Designing an antibody against ClpS

The target was the bacterial ATP-dependent Clp protease adapter protein ClpS: MVLLNDDYTPMDFVVDVLMKFFGMNEEKATQVMLLVHTQGKAVCGVYTRDIAETKAAQVNQYSSECEHPLLCEIERAD

The starting antibody Fv, numbered sequentially along each chain, was: VH: EVQLVESGGGLVQPGGSLRLSCAASGFTFSSSVMHWVRQAPGKGLEWVASIITFDGSTYYADSVKGRFTISADTSKNTAYLQMNSLRAEDTAVYYCARIDFRLDSGPYFAFHYWGQGTLVTVSS VL: DIQMTQSPSSLSASVGDRVTITCRASQDIYNGLAWYQQKPGKAPKLLIYSATTLQSGVPSRFSGSRSGTDFTLTISSLQPEDFATYYCQQGNMRRLSATFGQGTKVEIK

The predicted pose of the binder on its target:
């Protein structure tokens, strides 16, 4: 399970990350972004451990390169 | 083009009820947050209520909590404000308003789009 | 709750004057402040969001600034169409609530 967690990242950047790295359309990406900002985190998808780790690393590197605090984490879904 | 059109205002007695509508177009309603903001005659602006359209989460100002209910129908692209137990101090022009997430850059928001407003008068 | 204290409540000015309106937040809201213009009988119009970002279509004589919890709207050279009431506003995505300042009426001298 891949989670986004953030308090301060711009809303349009979060939408772009969700579309770019998780293949969401704009409607879904905006809904997930709203959960990130209103609840402090949101689930972006469920993957095998190796894929989840790769996606989290890609998002965290991209966010860092763009100087945003957005943090992508993985969590066991069972 | 984003358009917000309020309707349903009118004259009502204290203790009465009224339902306002906000018909929306020009954006994806199912991924939006819709708001009601009111303005009493000669007074300033007051936020009233908000709804996250896709999951139905609602938020209210203390002045209306328990009396007003905000709702949304995504199949009709319409937000509603059900106003019960109306009081004279609820007399105002009621605006619906929308945040544009592609224009805001932080966790804080502004109302980028406003409807024309609908007048609610609560009087004996 | 965040309170927005706006001043002055009204002012009189002449065309061409530099006008300054201030808004103070009761706690840190970073750059999360917007400015609106409202003319009688009309809906509010967004002028500035994120404290300093000018909304599309708004004349460049309008500007916003921030110093800590103090925010300023400046009209560098007042025009006849600028006579209106101005409001500041903060809104917080975490609670999806908003607070407006009390308003500043700008009148012709």
């Amino acid at each position: 399970m891949v989670l986004l967690n953030d308090d301060y990242t711009p809303m349009d950047f979060v939408v772009d990350v969700l579309m770019k790295f998780f293949g969401m359309n704009e409607e879904k990406a905006t809904q997930v972004m709203l959960l990130v900002h209103t609840q402090g985190k949101a689930v972006c998808g469920v993957y095998t451990r190796d894929i989840a780790e790769t996606k989290a690393a890609q998002v965290n590197q991209y966010s860092s390169e763009c100087e945003h605090p957005l943090l992508c984490e993985i969590e066991r879904a069972d | 083009e984003v358009q917000l059109v309020e309707s349903g205002g009118g004259l009502v007695q204290p203790g009465g009820s009224l339902r306002l509508s906000c018909a929306a177009s020009g954006f994806t309603f199912s991924s939006s947050v819709m708001h009601w903001v009111r303005q009493a005659p000669g007074k300033g602006l007051e936020w009233v209520a908000s709804i996250i359209t896709f999951d139905g989460s609602t938020y209210y100002a203390d002045s209306v909590k328990g009396r007003f209910t905000i709702s949304a129908d995504t199949s009709k692209n319409t937000a509603y404000l059900q106003m019960n137990s109306l009081r004279a101090e609820d007399t105002a022009v009621y605006y619906c308003a929308r945040i544009d997430f592609r224009l805001d850059s932080g966790p804080y928001f502004a109302f980028h789009y406003w409807g024309q407003g609908t007048l609610v008068t609560v009087s004996s | 709750d965040i309170q927005m204290t706006q001043s002055p409540s009204s002012l009189s000015a002449s065309v061409g004057d530099r006008v300054t309106i201030t808004c103070r937040a009761s706690q840190d809201i970073y750059n999360g402040l917007a400015w609106y213009q409202q003319k009688p009988g009309k809906a509010p119009k967004l002028l500035i969001y994120s404290a300093t970002t000018l909304q599309s279509g708004v004349p460049s004589r309008f500007s916003g600034s921030r110093s800590g919890t103090d925010f300023t709207l400046t009209i560098s050279s007042l025009q006849p169409e600028d006579f209106a009431t101005y409001y500041c506003q903060q809104g917080n995505m975490r609670r999806l609530s908003a607070t407006f300042g009390q308003g500043t009426k700008v009148e012709i001298k």

All structures and outcomes here were computed predictions, and no affinity was measured.

The first design combined heavy-chain Asp55→Asn + Phe101→Tyr + light-chain Tyr30→Thr. Phe101, in CDR-H3, lay against target Met11, Thr30, Met33 and Leu34; Asp55 grazed target Leu35, and Tyr30 had no steady contact. It scored above the start and became the working design. Tyr101 left target Leu34 but reached Asp12 and Val15 and hydrogen-bonded to Glu26. Its hydroxyl may have helped, though no substitution was tested alone.

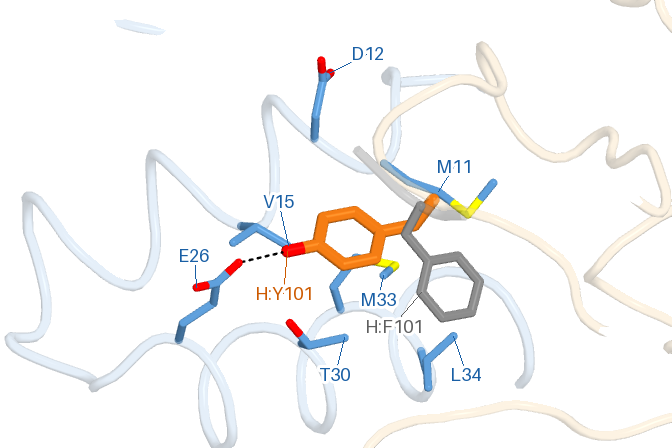
Heavy-chain Phe101→Tyr, old side chain gray and new orange, with target residues including Met11, Glu26 and Met33 in blue. The close-ups each come from a single predicted structure, whose polar contacts are dashed; the text goes by what most predictions agree on, which may be fewer bonds.

Heavy-chain Phe54→Leu replaced a CDR-H2 ring resting on target helix residues Gln31, Leu34 and Leu35. The design ranked far lower, and no reliable pose emerged. Leucine is also hydrophobic, so the ring's breadth and shape probably mattered.

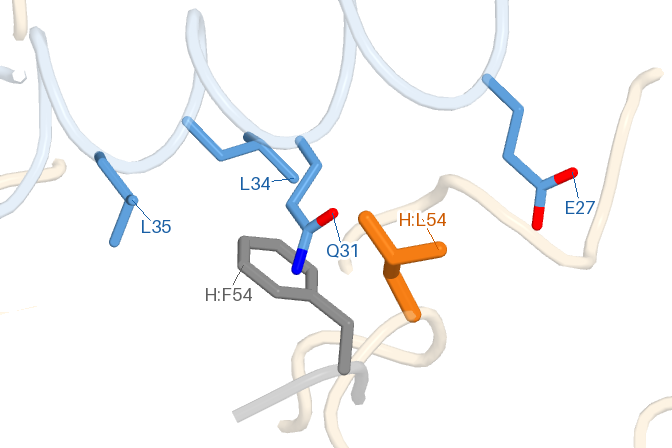
Heavy-chain Phe54→Leu with target Gln31, Leu34 and Leu35.

Heavy-chain Tyr101→Phe + Asp104→Glu removed the hydroxyl bonded to target Glu26 and lengthened a CDR-H3 residue that brushed target Met11. It scored about level with the working design and was not kept. Phe101 touched target Met11, Met33 and Leu34, while heavy-chain Glu104 and Gly106 made backbone-to-backbone hydrogen bonds with target Met11 and Thr9, respectively. Gains and losses may have cancelled.

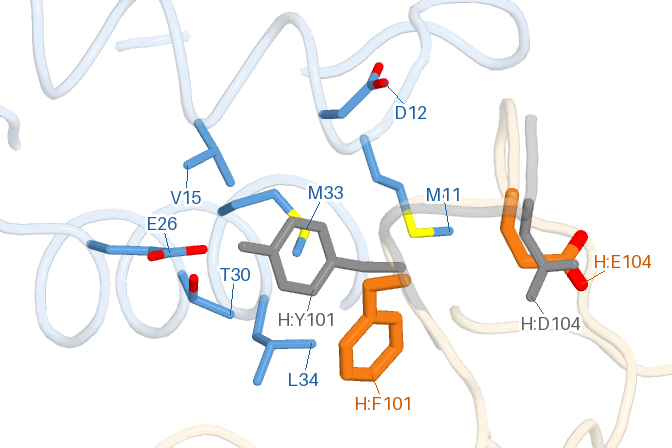
Heavy-chain Tyr101→Phe + Asp104→Glu with target Met11, Glu26 and Met33.

Next came heavy-chain Tyr101→Ser + Pro107→Tyr + light-chain Leu96→Tyr, at residues touching the target's Met11–Met33 patch, Tyr8 and Thr38, respectively. This ranked lower. Tyr107 hydrogen-bonded to target Asp7 and CDR-H3 gained backbone bonds, but Ser101 and Tyr96 made only glancing contact. Lost hydrophobic packing plausibly outweighed the new bonds.

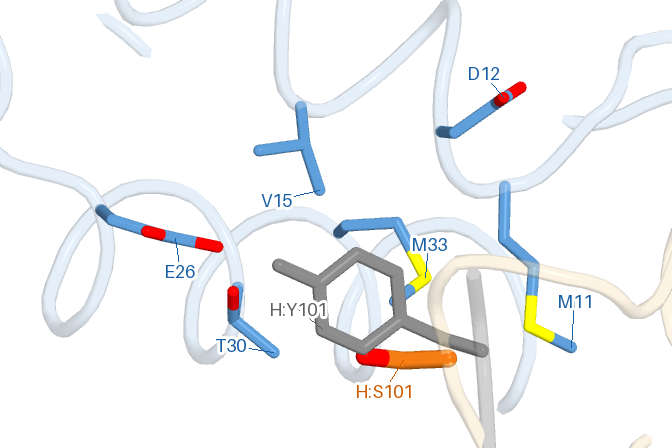
Heavy-chain Tyr101→Ser with target Met11, Thr30 and Met33.

Heavy-chain Asp104→Gln changed only the residue brushing target Met11. It ranked higher and was carried forward. Gln104 settled against Met11, and the backbone bonds to target Met11 and Thr9 formed; heavy-chain Tyr101 traded target Val15 and Glu26 for Leu34. Those backbone bonds had appeared before without a net gain, so removing a charge beside the methionine may also have helped.

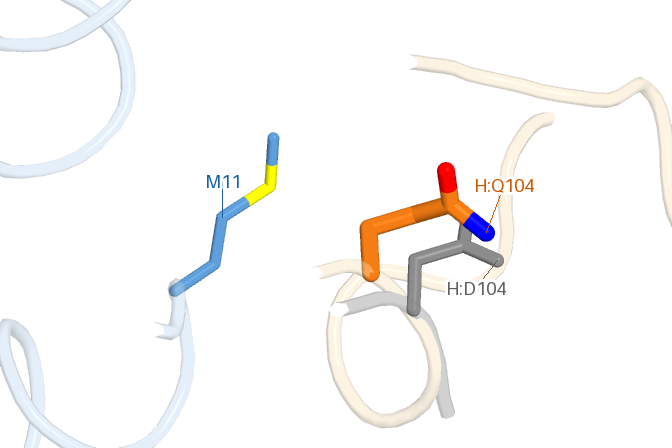
Heavy-chain Asp104→Gln with target Met11.

Light-chain Arg94→Asn altered a CDR-L3 residue that formed a salt bridge with target Asp7, bonded to the His37 backbone and touched Thr38. The result scored below the working design. Asn94 made just a hydrogen bond to Asp7, and heavy-chain Gly106 lost its bond to target Thr9. Arginine's charge and reach probably suited this acidic loop better.

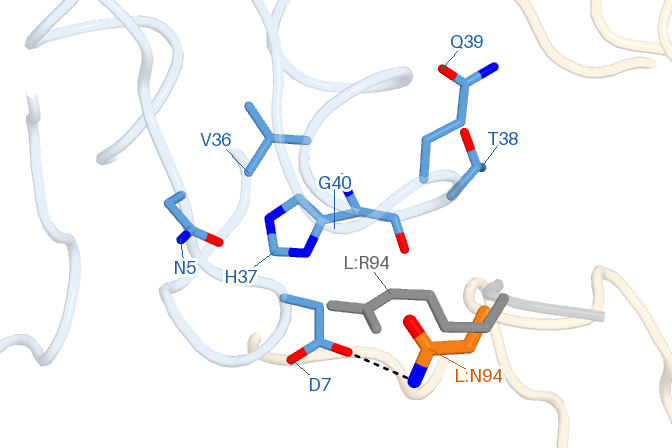
Light-chain Arg94→Asn with target Asp7, His37 and Thr38.

Heavy-chain Ser31→Phe + Ser105→Asn + light-chain Arg94→Ile changed that arginine and two serines. Ser31, in CDR-H1, bonded to the target's Glu27 backbone and touched Thr30, while Ser105 skimmed target Tyr8, Thr9 and Pro10. The combination ranked far lower and could not be placed confidently. Crowding at position 31 and the missing salt bridge were both possible causes.

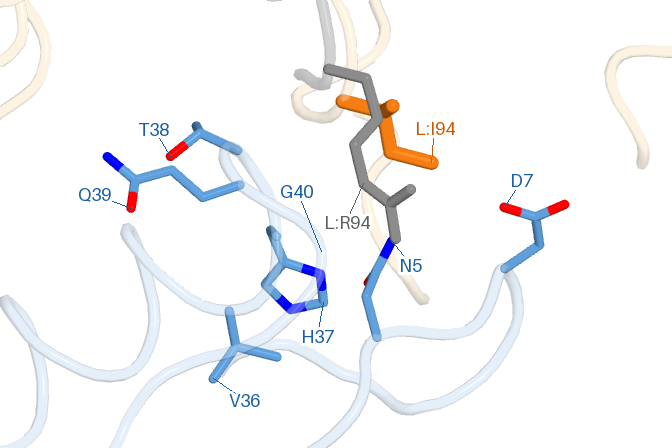
Light-chain Arg94→Ile with target Asp7, His37 and Thr38.

In heavy-chain Arg102→Asp + light-chain Arg95→Pro, the first arginine by then only grazed target Asp12, and the second had no steady contact. This scored above the working design and replaced it. Asp102 also only grazed Asp12; light-chain Arg94 gained target Gly40, while light-chain Leu96 loosened from target Thr38. These contacts did not explain the gain.

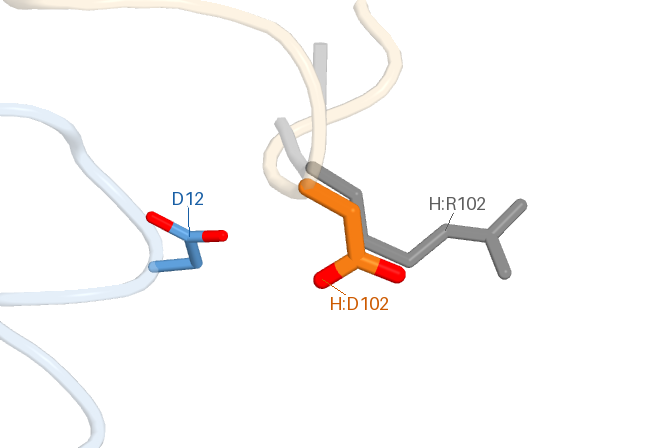
Heavy-chain Arg102→Asp with target Asp12.

Heavy-chain Gly106→Tyr put a ring on the residue whose backbone bonded to target Thr9. It ranked lower, although Tyr106 kept that bond, added one to target Tyr8 and touched Asn5, Asp6, Asp7 and His37. Light-chain Met93 and Arg94 lost target Thr38 and Gly40, respectively, suggesting that bulk here disturbed neighboring contacts.

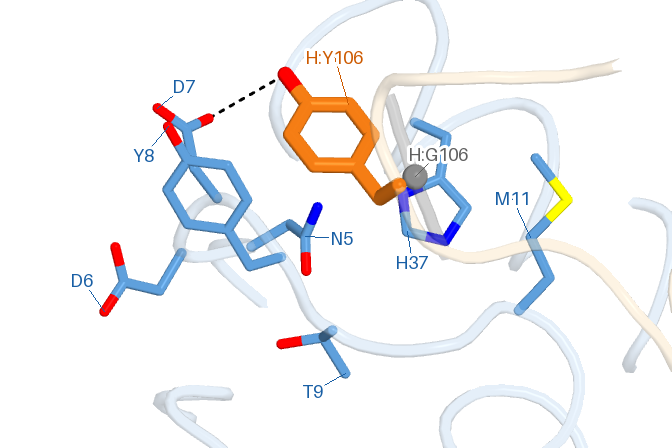
Heavy-chain Gly106→Tyr with target Asp6, Tyr8, Thr9 and His37.

Heavy-chain Ile52→Asn + Phe54→Asp + Pro107→Asn replaced residues lying on target Thr38, the Leu34–Leu35 patch and Tyr8, respectively. It scored far below the working design. Asp54 hydrogen-bonded to target Gln31 and Asn107 to target His37, but most of the old packing disappeared. The polar groups probably could not replace that nonpolar cover.

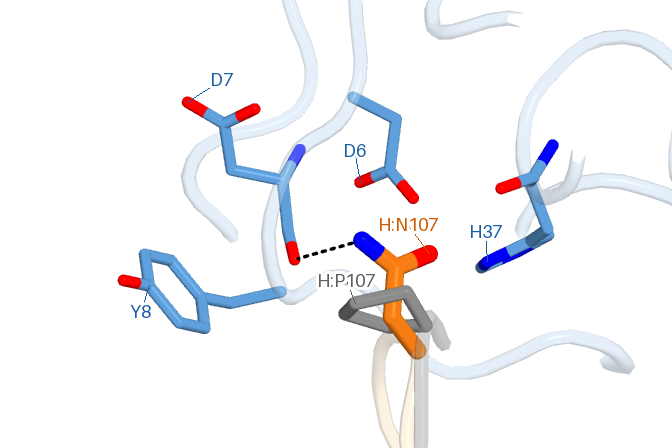
Heavy-chain Pro107→Asn with target Tyr8 and His37.

Heavy-chain Ser105→Asp + light-chain Leu96→Val changed residues in faint contact with target Tyr8 through Met11 and with Thr38, respectively. The ranking was about unchanged, and neither was kept. Asp105 leaned on target Pro10 and Val96 still hardly reached Thr38, suggesting some tolerance at these positions.

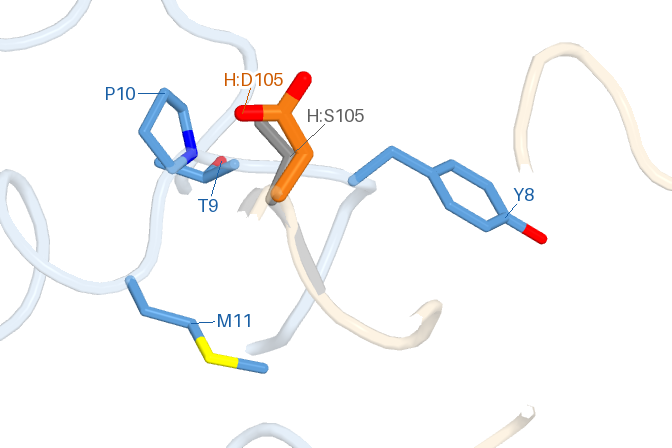
Heavy-chain Ser105→Asp with target Tyr8, Thr9, Pro10 and Met11.

Heavy-chain Phe54→Asn exchanged the ring on target Gln31, Leu34 and Leu35 for a small amide. This design ranked far lower. Asn54 touched Gln31 and bonded to its backbone but left both leucines, supporting the inference that this patch favored a broad hydrophobic face.

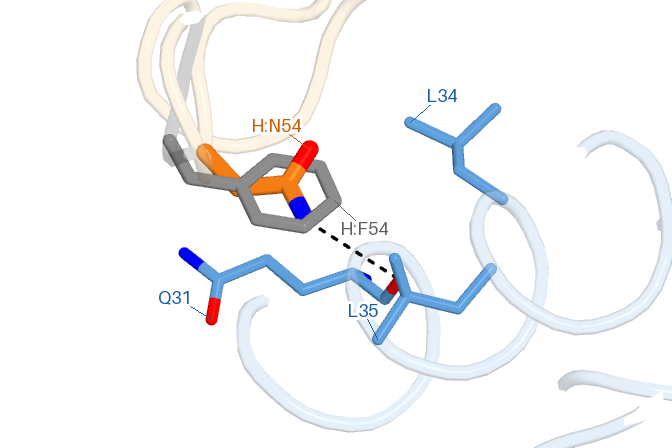
Heavy-chain Phe54→Asn with target Gln31, Leu34 and Leu35.

Heavy-chain Thr28→Arg + Ser32→Arg + Asp102→Glu followed. Thr28 had touched target Glu27, while the others grazed target Leu34 and Asp12. The design ranked lower. Neither arginine formed a salt bridge, Glu102 approached the like-charged target Glu26, and heavy-chain Ser31 lost its bond to target Glu27. Repulsion or a disturbed CDR-H1 could have been responsible.

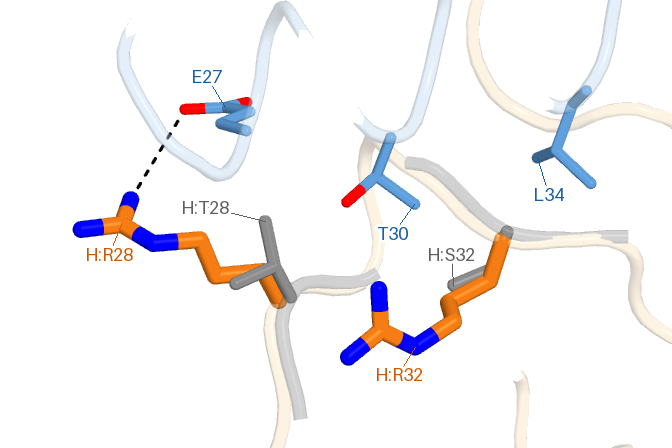
Heavy-chain Thr28→Arg + Ser32→Arg with target Glu27, Thr30 and Leu34.

Heavy-chain Val33→Arg replaced a CDR-H1 residue seated on target Leu34. It scored far below the working design, with no dependable pose. A long, charged side chain probably fitted poorly against the leucine.

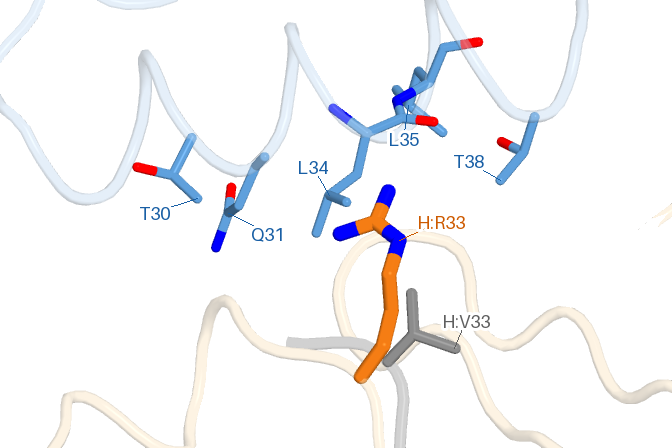
Heavy-chain Val33→Arg, overlaid on the earlier design's pose, with target Gln31, Leu34 and Thr38.

Heavy-chain Gly106→Lys + light-chain Arg94→His changed the glycine bonded to target Thr9 and the arginine, by then paired with target Asp6 and touching His37, Thr38 and Gly40. The pair ranked lower. Lys106 touched target Tyr8 and His94 bonded to the target's Thr38 backbone, but the salt bridge and the backbone bonds to target Thr9 and Met11 vanished. Either loss could have mattered.

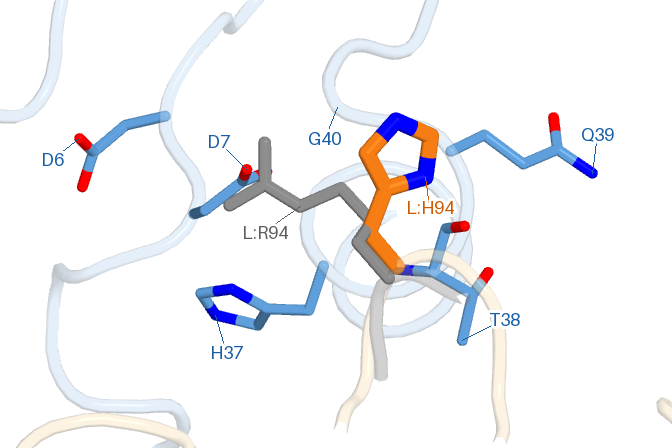
Light-chain Arg94→His with target Asp6, Thr38 and Gln39.

Heavy-chain Tyr101→Leu + Ser105→Asn replaced the ring on target Met11, Met33 and Leu34 and the serine skimming target Tyr8 through Met11. It scored below the working design. Leu101 kept the same partners and Asn105 met target Pro10, while heavy-chain Ser31 lost its bond to target Glu27. A ring may have filled the site better, but that substitution was not isolated.

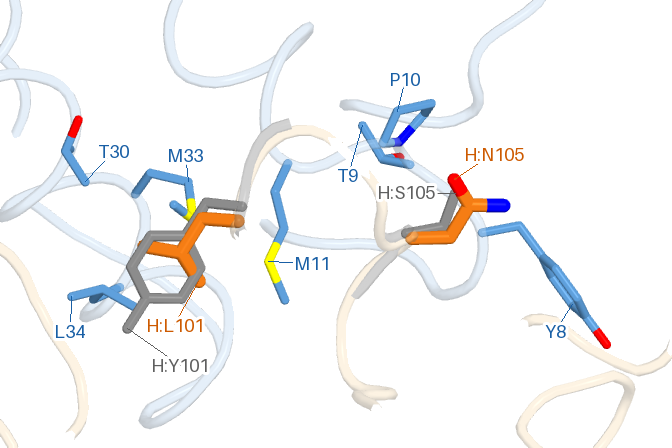
Heavy-chain Tyr101→Leu + Ser105→Asn with target Pro10, Met11, Met33 and Leu34.

Heavy-chain Ser30→Arg + Val33→Arg + Gly106→Ser altered a serine bonded to target Glu27 and Gln31, the valine on target Leu34 and the glycine bonded to target Thr9. It ranked far lower and gave no trustworthy pose. Val33→Arg had done the same alone and was probably sufficient here.

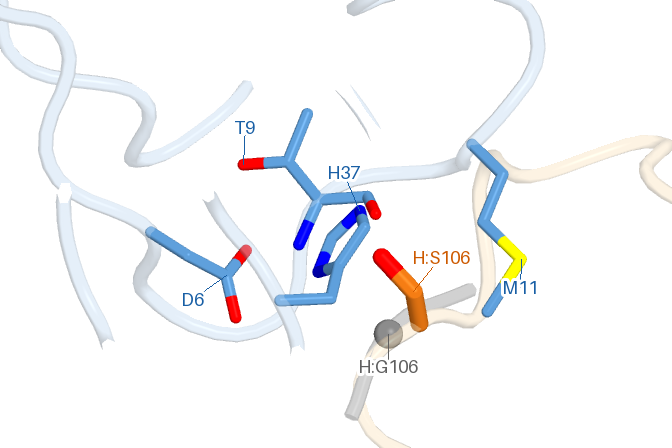
Heavy-chain Gly106→Ser, overlaid on the earlier design's pose, with target Asp6, Thr9, Met11 and His37.

Heavy-chain Ser30→Ala removed the hydroxyl bonded to target Glu27. It scored about level with the working design, which stayed in place. Ala30 retained the backbone bond to target Gln31, so the side-chain bond seemed dispensable.

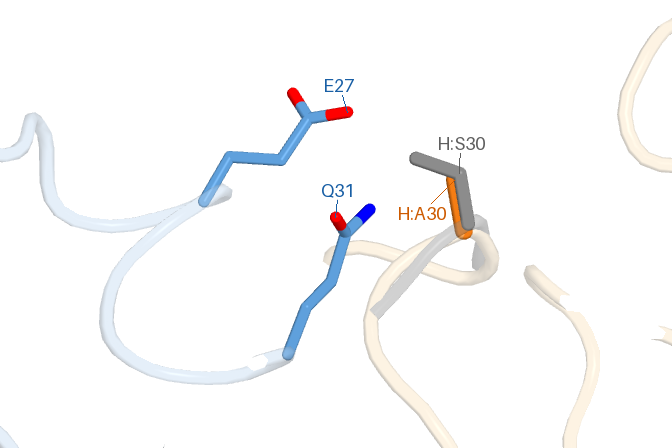
Heavy-chain Ser30→Ala with target Glu27 and Gln31.

The best design overall carried heavy-chain Asp55→Asn + Phe101→Tyr + Arg102→Asp + Asp104→Gln and light-chain Tyr30→Thr + Arg95→Pro. It ranked far higher than the start, with moderate confidence in its predicted interface. Its sequence was: VH: EVQLVESGGGLVQPGGSLRLSCAASGFTFSSSVMHWVRQAPGKGLEWVASIITFNGSTYYADSVKGRFTISADTSKNTAYLQMNSLRAEDTAVYYCARIDYDLQSGPYFAFHYWGQGTLVTVSS VL: DIQMTQSPSSLSASVGDRVTITCRASQDITNGLAWYQQKPGKAPKLLIYSATTLQSGVPSRFSGSRSGTDFTLTISSLQPEDFATYYCQQGNMRPLSATFGQGTKVEIK

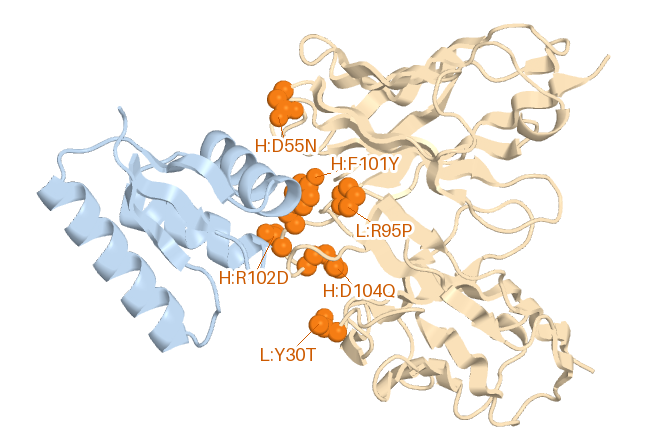
The final complex, target pale blue and antibody pale orange, with side chains that differ from the start as orange spheres.

Against the ClpS helices, the predictions favored hydrophobic cover from the heavy chain: phenylalanine at 54 over target Leu34 and Leu35, compact valine at 33 on target Leu34, and an aromatic ring at 101 among target Met11, Met33 and Leu34. Nearby, they favored neutral glutamine at heavy-chain 104 and glycine at 106, bonding backbone to backbone with target Met11 and Thr9, and a long, positive arginine at light-chain 94 reaching target Asp6 or Asp7.

The predictions tolerated alanine at heavy-chain 30, but disfavored smaller or polar residues at heavy-chain 54, arginine at 33 and bulk at 106. New hydrogen bonds generally did not compensate for lost hydrophobic packing.